# Fitting a minibinder to a RovC-like DNA-binding domain

How does a small protein grip a surface where greasy side chains lie among charged ones? Leucines, valines and methionines offer something to bury, but covering a neighbouring arginine or aspartate strips away its water, a cost that a polar partner must repay. That is the problem posed by our target, a T6SS transcription factor RovC-like DNA-binding domain-containing protein from Alphaproteobacteria.

The target sequence: MRGSSCAGIPTIAATMTVCAARRPAGQALHCPIGAPPPHSGGCDFLLDPDRSANETAIFWRPEVVASVLMLEAAPAVFRMARRLEQLDLTHATLHAQPGGEGAIVIADPDGDHYLVAGAIDPAQPLAILLPLDDNFHIRTEAALRFQRRLFGRAAGPLPRALTLTPRHRLRLVRMVRALDGRSAGATYREIAGVLFDTPRQSAAEWKTSSIRAQTIRLVKDAQTMMHGGYLRLLAGR

The starting design, a three-helix minibinder of 76 residues: MKYAKEMGEPIIKEVKKRLKSGKLSKEQLLFILAVVEIFMGVLQAVGYVESEEGKKIYEEMKKLAKEIQKKIKEAS

A model of the two together, with the target as the first chain:
């Protein structure tokens, strides 16, 4: 569904759609292999179980997730700055956000880049907005990795603070909700109905559903995290 | 019924232990800060901060985050 809520100024999502129409269509999802423990489901985590923009939006806000970069138009005097039309979006995925902003995931073998932007003319030079807040160091690290990617260099390894992506944060929320549901006697099917934005399924549809498999794995991973997984990560083990 | 509560106190205790025990690199401080901020977000997202218990845990984590931020600035 194409919304026409903005009179005269295209959103970043509409702008990115125009740019993508000039390139081969491709879904480039990168598995965040930085989740180290003995769980075996890391790659299917990237198949984005998120279908609700509302649940995703809280974890894409740069004031909540410091590693999410804010793209802005730079003043026109910076003629040598890269422009949105010059970005290699072959491995990019776009998500619409409430309020007309776009969320952009750019796949990278060294770890994905997460960005948000409002409406940007593709021909305008780009800047990254780095608020002078207490998270400035994290924002600077994320910005430098992205800048290296833009200039054809290896982005470099993710610092551990940047491996906690919006997608990972959402999974943690779902883990807590799933465990609360199990404590209250909810079935896996009931938990899936609450956590994933899917229509009701028949029993036959449920039994063969990838959502069933995802829910069972989510609960198992949540139990592991409760039994010290998070504390081991904090301690460096 | 409160898995968020069960996770919150151990995290607070471990962070306090790490901050008291000695020399943390800037990279370690950045990681610990990220974990604390993520868990604060989880407490908000699941609504636990609306309870008196959740609010106490959230405020304690907020204090720890500020302490860690100061240490990061000093390491710069």
């Amino acid at each position: 569904m194409r919304g026409s809520s903005c009179a005269g100024i295209p959103t970043i999502a509409a702008t990115m759609t125009v740019c993508a129409a000039r390139r081969p269509a491709g879904q480039a999802l990168h598995c965040p292999i930085g989740a180290p423990p003995p769980h075996s489901g890391g790659c299917d985590f990237l198949l984005d179980p998120d279908r609700s923009a509302n649940e995703t939006a809280i974890f894409w806000r740069p004031e909540v997730v410091a590693s999410v970069l804010m793209l802005e138009a730079a003043p026109a005097v910076f003629r040598m700055a890269r422009r949105l039309e010059q970005l290699d979006l072959t491995h990019a995925t776009l998500h619409a956000q409430p309020g007309g902003e776009g969320a952009i995931v750019i796949a990278d073998p060294d770890g994905d880049h997460y960005l948000v932007a409002g409406a940007i003319d593709p021909a305008q030079p780009l800047a990254i907005l780095l608020p002078l807040d207490d998270n400035f160091h994290i924002r600077t690290e994320a910005a430098l990795r992205f800048q290296r990617r833009l200039f054809g260099r290896a982005a470099g390894p993710l610092p551990r603070a940047l491996t906690l992506t919006p997608r990972h944060r959402l999974r943690l929320v779902r883990m807590v909700r799933a465990l609360d549901g199990r404590s209250a006697g909810a079935t896996y099917r009931e938990i899936a109905g609450v956590l994933f934005d899917t229509p009701r399924q028949s029993a036959a549809e449920w039994k063969t559903s990838s959502i069933r498999a995802q829910t069972i794995r989510l609960v198992k991973d949540a139990q592991t995290m409760m039994h010290g997984g998070y504390l081991r990560l904090l301690a460096g083990r | 019924m409160k898995y968020a509560k069960e996770m919150g106190e151990p995290i607070i205790k471990e962070v306090k232990k790490r901050l008291k025990s000695g020399k943390l690199s800037k990279e370690q401080l950045l990681f610990i800060l990220a974990v604390v901020e993520i868990f604060m977000g989880v407490l908000q997202a699941v609504g636990y901060v609306e309870s008196e218990e959740g609010k106490k845990i959230y405020e304690e984590m907020k204090k720890l985050a500020k302490e860690i931020q100061k240490k990061i600035k000093e390491a710069s």

All structures and binding effects here are computed predictions, not experimental findings. The starting design has no reliably predicted placement on the target, and each candidate is made from the best design so far.

## 1. Ala4 to Phe, Pro10 to Tyr, Gln69 to Thr

Does binding get better or worse with Ala4 to Phe and Pro10 to Tyr in helix 1, plus Gln69 to Thr in helix 3? Worse, the prediction says. Aromatic rings offer more surface to bury, but neither design settles convincingly on the target, so contacts cannot explain the result.

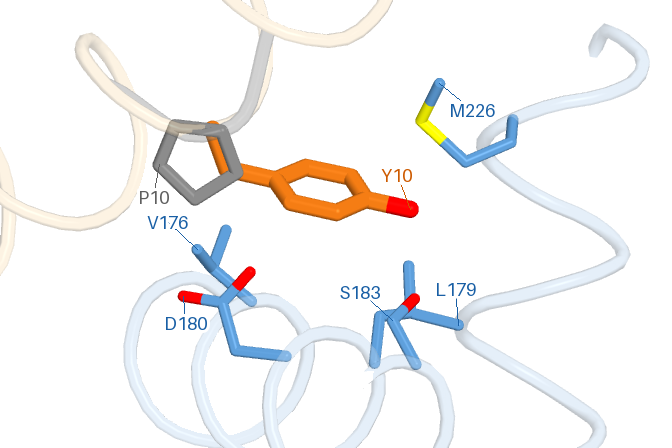
Pro10 to Tyr near target Leu179, Asp180 and Met226, with the old binder overlaid on the new pose; the old side chain is gray, the new one orange and target residues blue. In every panel, a dashed line is a polar contact in that particular model; some don't hold up in repeat predictions, and the text doesn't count them.

## 2. Glu14 to Lys, Arg18 to Glu, Val35 to Asp

What are Glu14 to Lys, Arg18 to Glu and Val35 to Asp likely to do to binding? They are expected to diminish it. Two charges reverse in helix 1, and a hydrophobic position in helix 2 turns acidic. Without a dependable placement, we cannot say which matters.

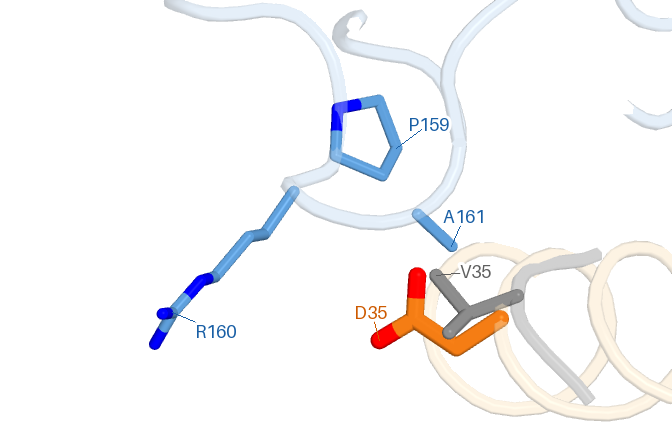
Val35 to Asp near target Pro159, Arg160 and Ala161, with the old binder overlaid on the new pose.

## 3. Gln69 to Ser

How would you characterise the impact of Gln69 to Ser on the bound state? It is predicted to be destabilising. This helix 3 side chain shortens and stays polar, but its partners, if any, are unknown.

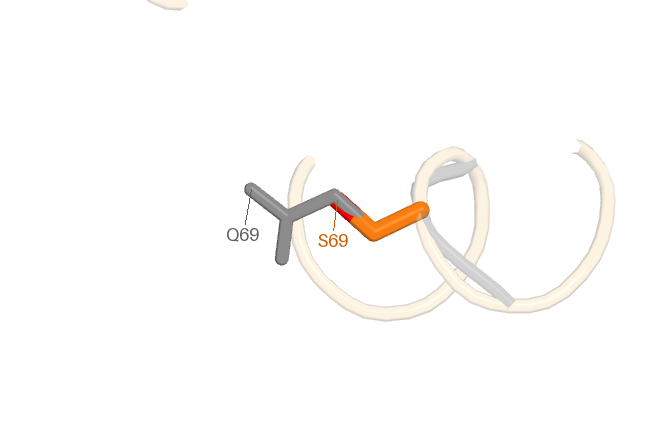
Gln69 to Ser, with the old binder overlaid on the new pose and no target residue near enough to draw.

## 4. Gln44 to Glu

How does Gln44 to Glu stack up against the best design so far? Behind it on predicted binding. An amide in helix 2 becomes a similarly sized carboxylate, and the complex remains too uncertain to interpret.

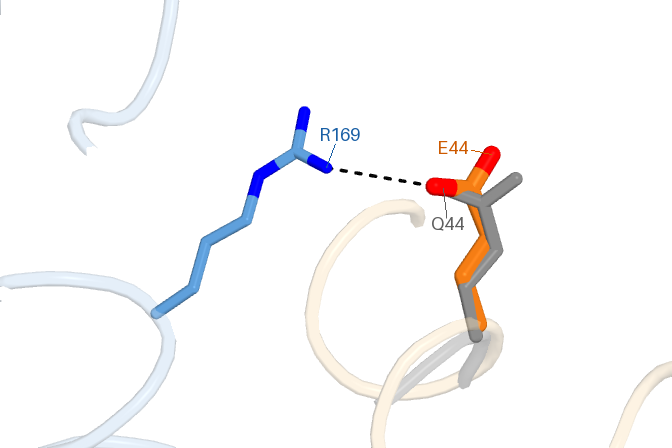
Gln44 to Glu near target Arg169, with the old binder overlaid on the new pose.

## 5. Ile11 to Tyr, Val42 to Met, Ile72 to Asn

Are Ile11 to Tyr, Val42 to Met and Ile72 to Asn likely to strengthen binding? No, they are predicted to weaken it. Helices 1 and 2 gain bulk while helix 3 loses a hydrophobic side chain, and no trustworthy interface emerges.

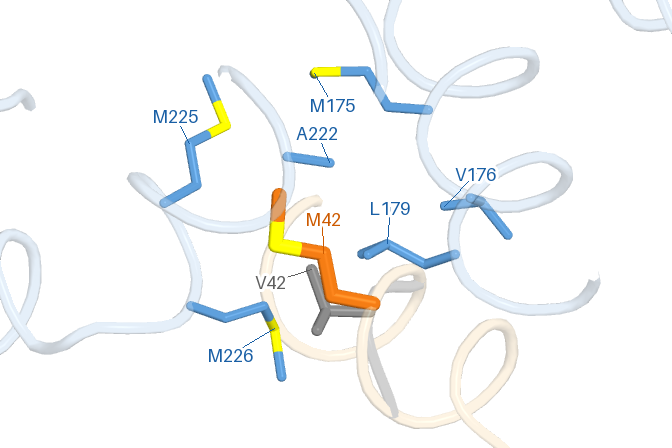
Val42 to Met near target Val176, Leu179 and Met225, with the old binder overlaid on the new pose.

## 6. Ile38 to Pro

Can you tell me whether binding gets worse or better with Ile38 to Pro? Worse, as modelled. There are no reliable contacts to consult, but proline lacks the backbone NH that a helix uses for hydrogen bonding, so it may distort helix 2.

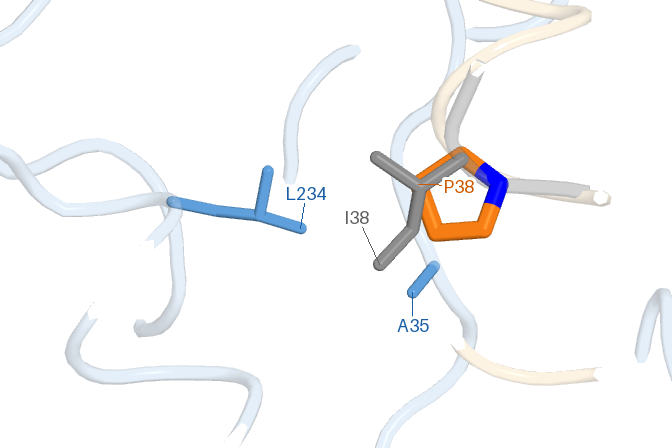
Ile38 to Pro near target Ala35 and Leu234, with the old binder overlaid on the new pose.

## 7. Met7 to Gly, Ile72 to Val

What should Met7 to Gly and Ile72 to Val do to binding? The prediction is that they diminish it. Side chains shrink in helices 1 and 3, and glycine tends to loosen helices, though with the binder still unplaced that explanation is conjecture.

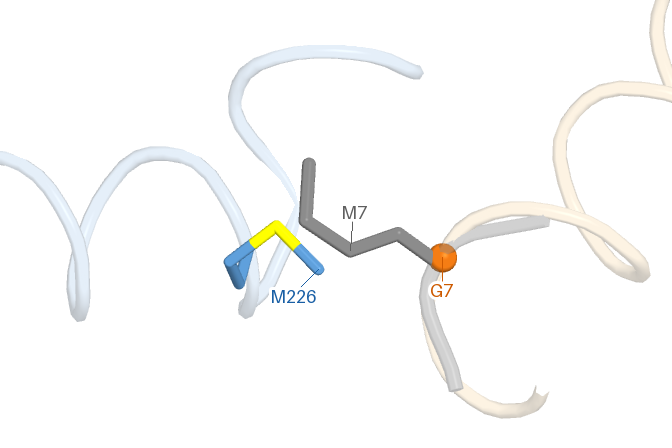
Met7 to Gly near target Met226, with the old binder overlaid on the new pose.

## 8. Tyr3 to His, Pro10 to Asn, Ile38 to Met

How do Tyr3 to His, Pro10 to Asn and Ile38 to Met affect the bound state? They greatly stabilise it in the prediction, and all three are carried forward.

Where the old residues had no assignable partners, we now have an interface to read. In helix 1, His3 lies against target Leu179, Asp180 and Met226, with hydrogen bonds to Asp180 that include a backbone one, while Asn10 rests on target Tyr230. In helix 2, Met38 nestles among target Leu164, Arg169, Leu172 and Leu233.

Histidine plausibly suits a spot that is part greasy and part acidic, flexible methionine can adapt to a hydrophobic hollow, and losing proline may steady helix 1. Because the replacements arrive together, none can claim the credit.

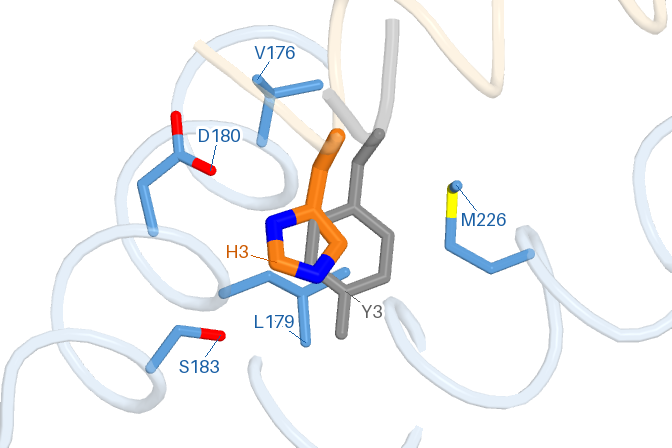
Tyr3 to His among target Val176, Leu179, Asp180, Ser183 and Met226.

## 9. Met7 to Leu, Phe31 to Met

How does a candidate with Met7 to Leu and Phe31 to Met compare with the best design so far? It is ahead on computed binding, and both replacements stay.

In helix 1, Leu7 keeps methionine's contacts with target Met225 and Met226 and adds Tyr230. In helix 2, Met31 retains target Arg160, Leu164 and Gly236 but gives up the ring's contacts with Ala161 and Leu234. Binder Ile32 now meets that same Leu234. The hydrophobic surfaces may simply fit together better, though we cannot separate the two contributions.

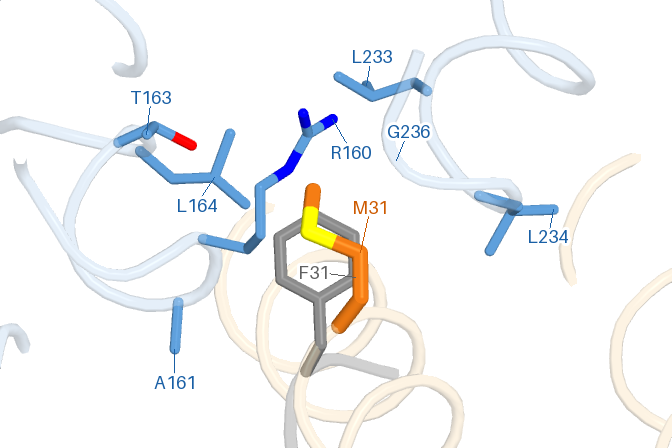
Phe31 to Met among target Arg160, Ala161, Leu164, Leu234 and Gly236.

## 10. Gln69 to Ser

Is Gln69 to Ser likely to strengthen binding in this design? Yes, it is predicted to, and serine is kept.

Glutamine only grazes target Asp134, whereas serine sits against it and hydrogen-bonds to its backbone. Elsewhere, binder Leu33 gains target Ile138, and binder Glu37 gains target Val65 and a hydrogen bond to the backbone of Ala66. Perhaps the shorter side chain lets the helices approach more closely. The same replacement loses in candidate 3, which suggests that its value depends on an interface already being in place.

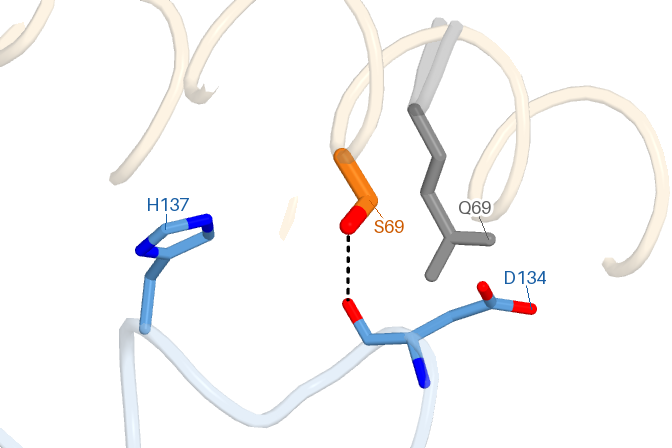
Gln69 to Ser beside target Asp134 and His137.

## 11. Leu30 to Lys

Does binding get better or worse with Leu30 to Lys in helix 2? Worse, by prediction. Leucine rests on target His137, which lysine merely brushes. The contacts just gained by binder Leu33 and Glu37 also disappear. Leucine's branched, nonpolar end may cover the histidine ring better than a mobile, charged chain does.

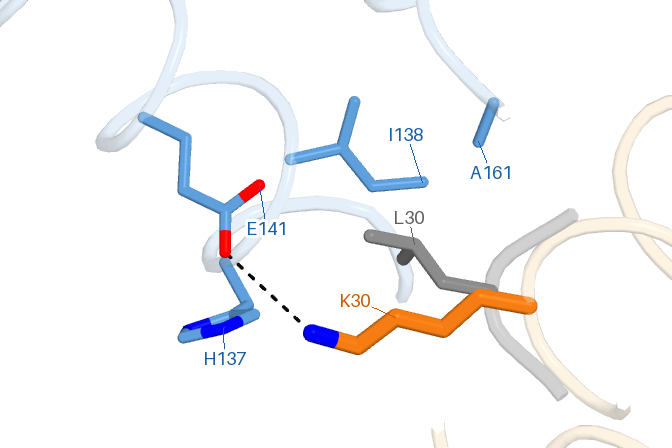
Leu30 to Lys near target His137, Ile138, Glu141 and Ala161.

## 12. Leu30 to Lys, Met31 to Asn

What is Leu30 to Lys likely to do to binding when joined by Met31 to Asn? The pair is expected to diminish it.

Lys30 trades leucine's contact with target His137 for a salt bridge to Glu141. Asn31 keeps target Arg160 and hydrogen-bonds to the backbones of Leu233 and Leu234, but loses Leu164 and Gly236. Binder Glu37 also lets go of target Val65 and Ala66. Polar groups must shed water before they pair, so the new bonds may not repay the lost packing.

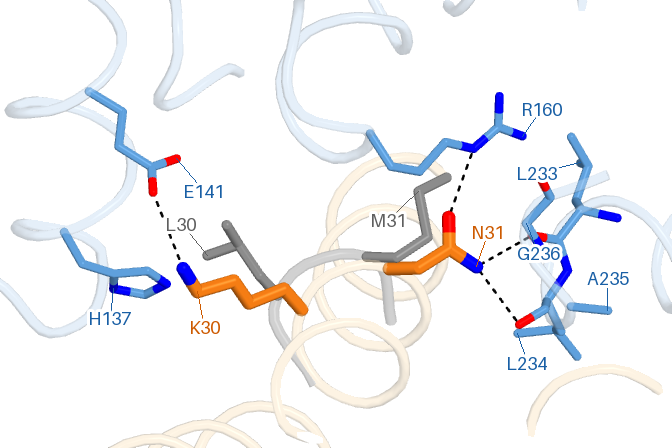
Leu30 to Lys and Met31 to Asn near target His137, Glu141, Arg160, Leu233 and Leu234.

## 13. Glu37 to Ser

How would you describe the effect of Glu37 to Ser on the bound state? The modelled complex is destabilised. From helix 2, glutamate touches target Val65, Ala66 and Asn135, hydrogen-bonds to the Ala66 backbone and forms a salt bridge with Arg169. Serine offers only a hydrogen bond to target Asn135. It apparently lacks the reach and charge to link these parts of the site.

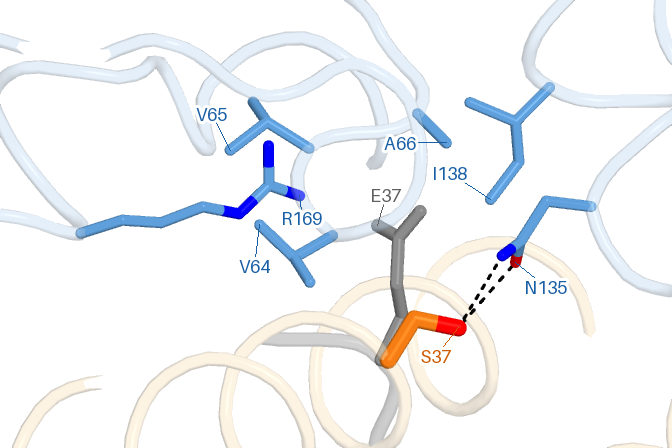
Glu37 to Ser among target Val65, Ala66, Asn135 and Arg169.

## 14. Leu30 to Lys, Met31 to Asn, Gln44 to Glu

How do Leu30 to Lys, Met31 to Asn and Gln44 to Glu together stack up against the best design so far? They fall behind on predicted binding.

Positions 30 and 44 lose target His137 and Ile58 respectively and find no lasting partners. Asn31 exchanges methionine's contacts for target Ala161 and hydrogen bonds to the Leu233 and Leu234 backbones. Binder Val35 and Met38 gain contacts while Leu33, Ala34 and Glu37 lose some, suggesting that helix 2 shifts to a poorer seat.

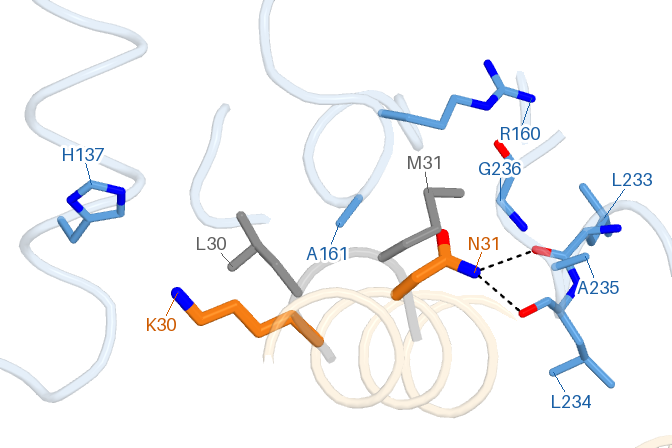
Leu30 to Lys and Met31 to Asn near target His137, Ala161, Leu233 and Leu234.

## 15. Glu14 to Thr, Gly41 to Gln, Val42 to Tyr

Are Glu14 to Thr, Gly41 to Gln and Val42 to Tyr likely to strengthen binding? No, they are predicted to weaken it severely, and the binder no longer has a credible placement.

Beforehand, Glu14 in helix 1 lies on target Leu231 and Leu234. In helix 2, Gly41 skims target Ile58, Phe59 and Val64, and Val42 fits against target Leu172 and Val173. Larger side chains at 41 and 42 could wedge the surfaces apart, but no replacement is tested alone.

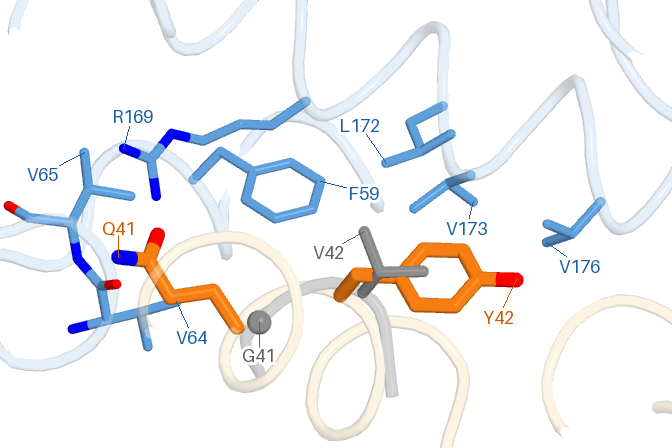
Gly41 to Gln and Val42 to Tyr near target Phe59, Val64, Leu172 and Val173, with the candidate overlaid on the earlier design's pose.

## 16. Gln44 to Glu

Can you tell me whether Gln44 to Glu alone makes binding better or worse? Worse, as computed. Both side chains lean on target Ile58, so the local contact does not explain it. Farther away, binder Leu33 loses target Ile138, and binder Glu37 loses target Val65 and its hydrogen bond to Ala66. The added charge may unsettle helix 2 indirectly.

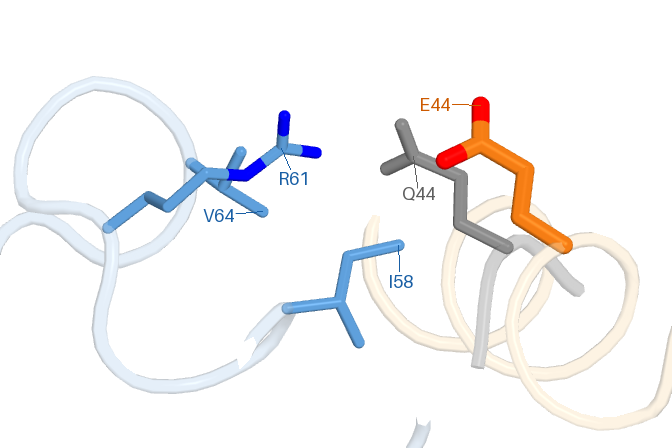
Gln44 to Glu beside target Ile58, Arg61 and Val64.

## 17. Leu30 to Val

What is Leu30 to Val likely to do to binding? Diminish it, according to the prediction. Valine gives up target His137 and only lightly meets Ile138 and Ala161, while binder Leu33 and Glu37 suffer the same losses as in candidate 16. Since lysine also falls short here, the position seems to need leucine's reach and shape as well as its nonpolar character.

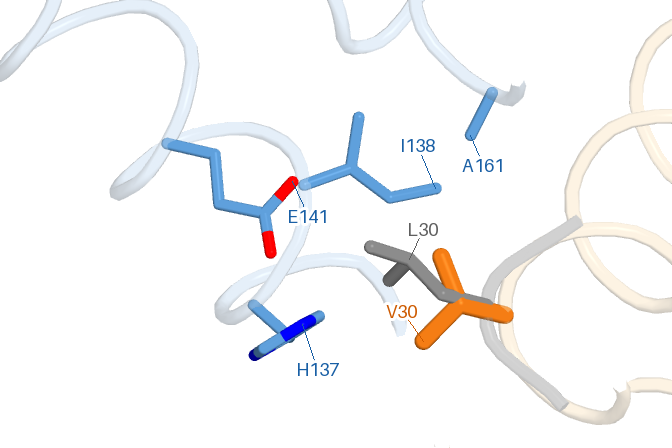
Leu30 to Val near target His137, Ile138, Glu141 and Ala161.

## 18. Lys2 to Asn

How would you characterise the impact of Lys2 to Asn, at the start of helix 1, on the bound state? It is predicted to be destabilising.

Lysine brushes target Asp180 and Ser183, and asparagine only Asp180. Binder Ala45 gains target Val173, but binder Met1 loses its backbone hydrogen bond to target Asp180, and binder Leu33 and Ala34 part from target Ile138 and Ala161. A positive charge near the aspartate may help even without close contact.

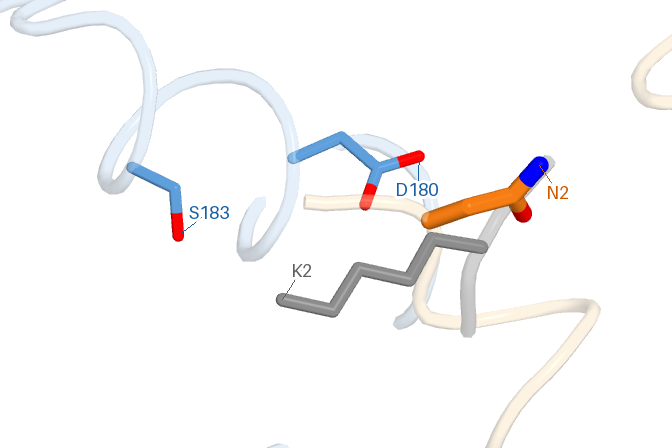
Lys2 to Asn beside target Asp180 and Ser183.

## What does this target want from a binder?

The best design overall is candidate 10, predicted to bind far better than the start. It carries Tyr3 to His, Met7 to Leu, Pro10 to Asn, Phe31 to Met, Ile38 to Met and Gln69 to Ser.

Its sequence: MKHAKELGENIIKEVKKRLKSGKLSKEQLLMILAVVEMFMGVLQAVGYVESEEGKKIYEEMKKLAKEISKKIKEAS

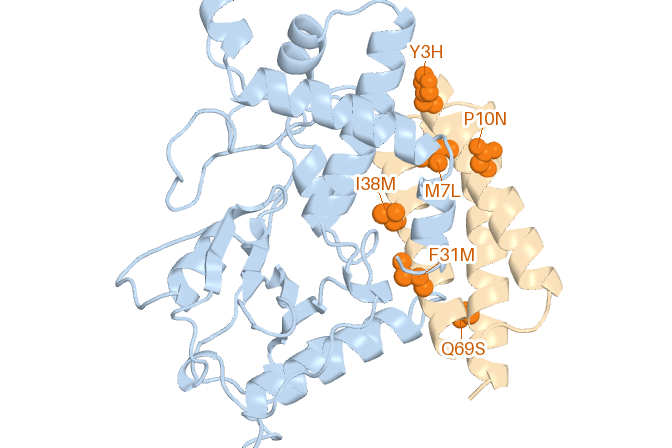
The whole final complex, with the target pale blue, the binder pale orange and side chains that differ from the start as orange spheres.

The predictions favour a largely hydrophobic face on helix 2: Leu30 against target His137, flexible Met31 and Met38 around target Leu164, and compact Val42 against target Leu172 and Val173. Within that face, they favour a long acidic side chain at 37, able to reach both target Arg169 and the Ala66 backbone.

On the flanking helices, they favour a hydrogen-bonding ring at 3 and lysine at 2 near target Asp180, Leu7 and Asn10 against target Tyr230, and a small hydroxyl at 69 for the backbone of target Asp134. The gains at 3, 7, 10, 31 and 38 come from grouped replacements, so those preferences are individually less certain.

They argue against shortening Glu37, putting lysine or valine at 30, making 44 acidic and, more tentatively, crowding 41 and 42. New polar bonds are favoured here when they add to the hydrophobic packing, and disfavoured when they come at its expense.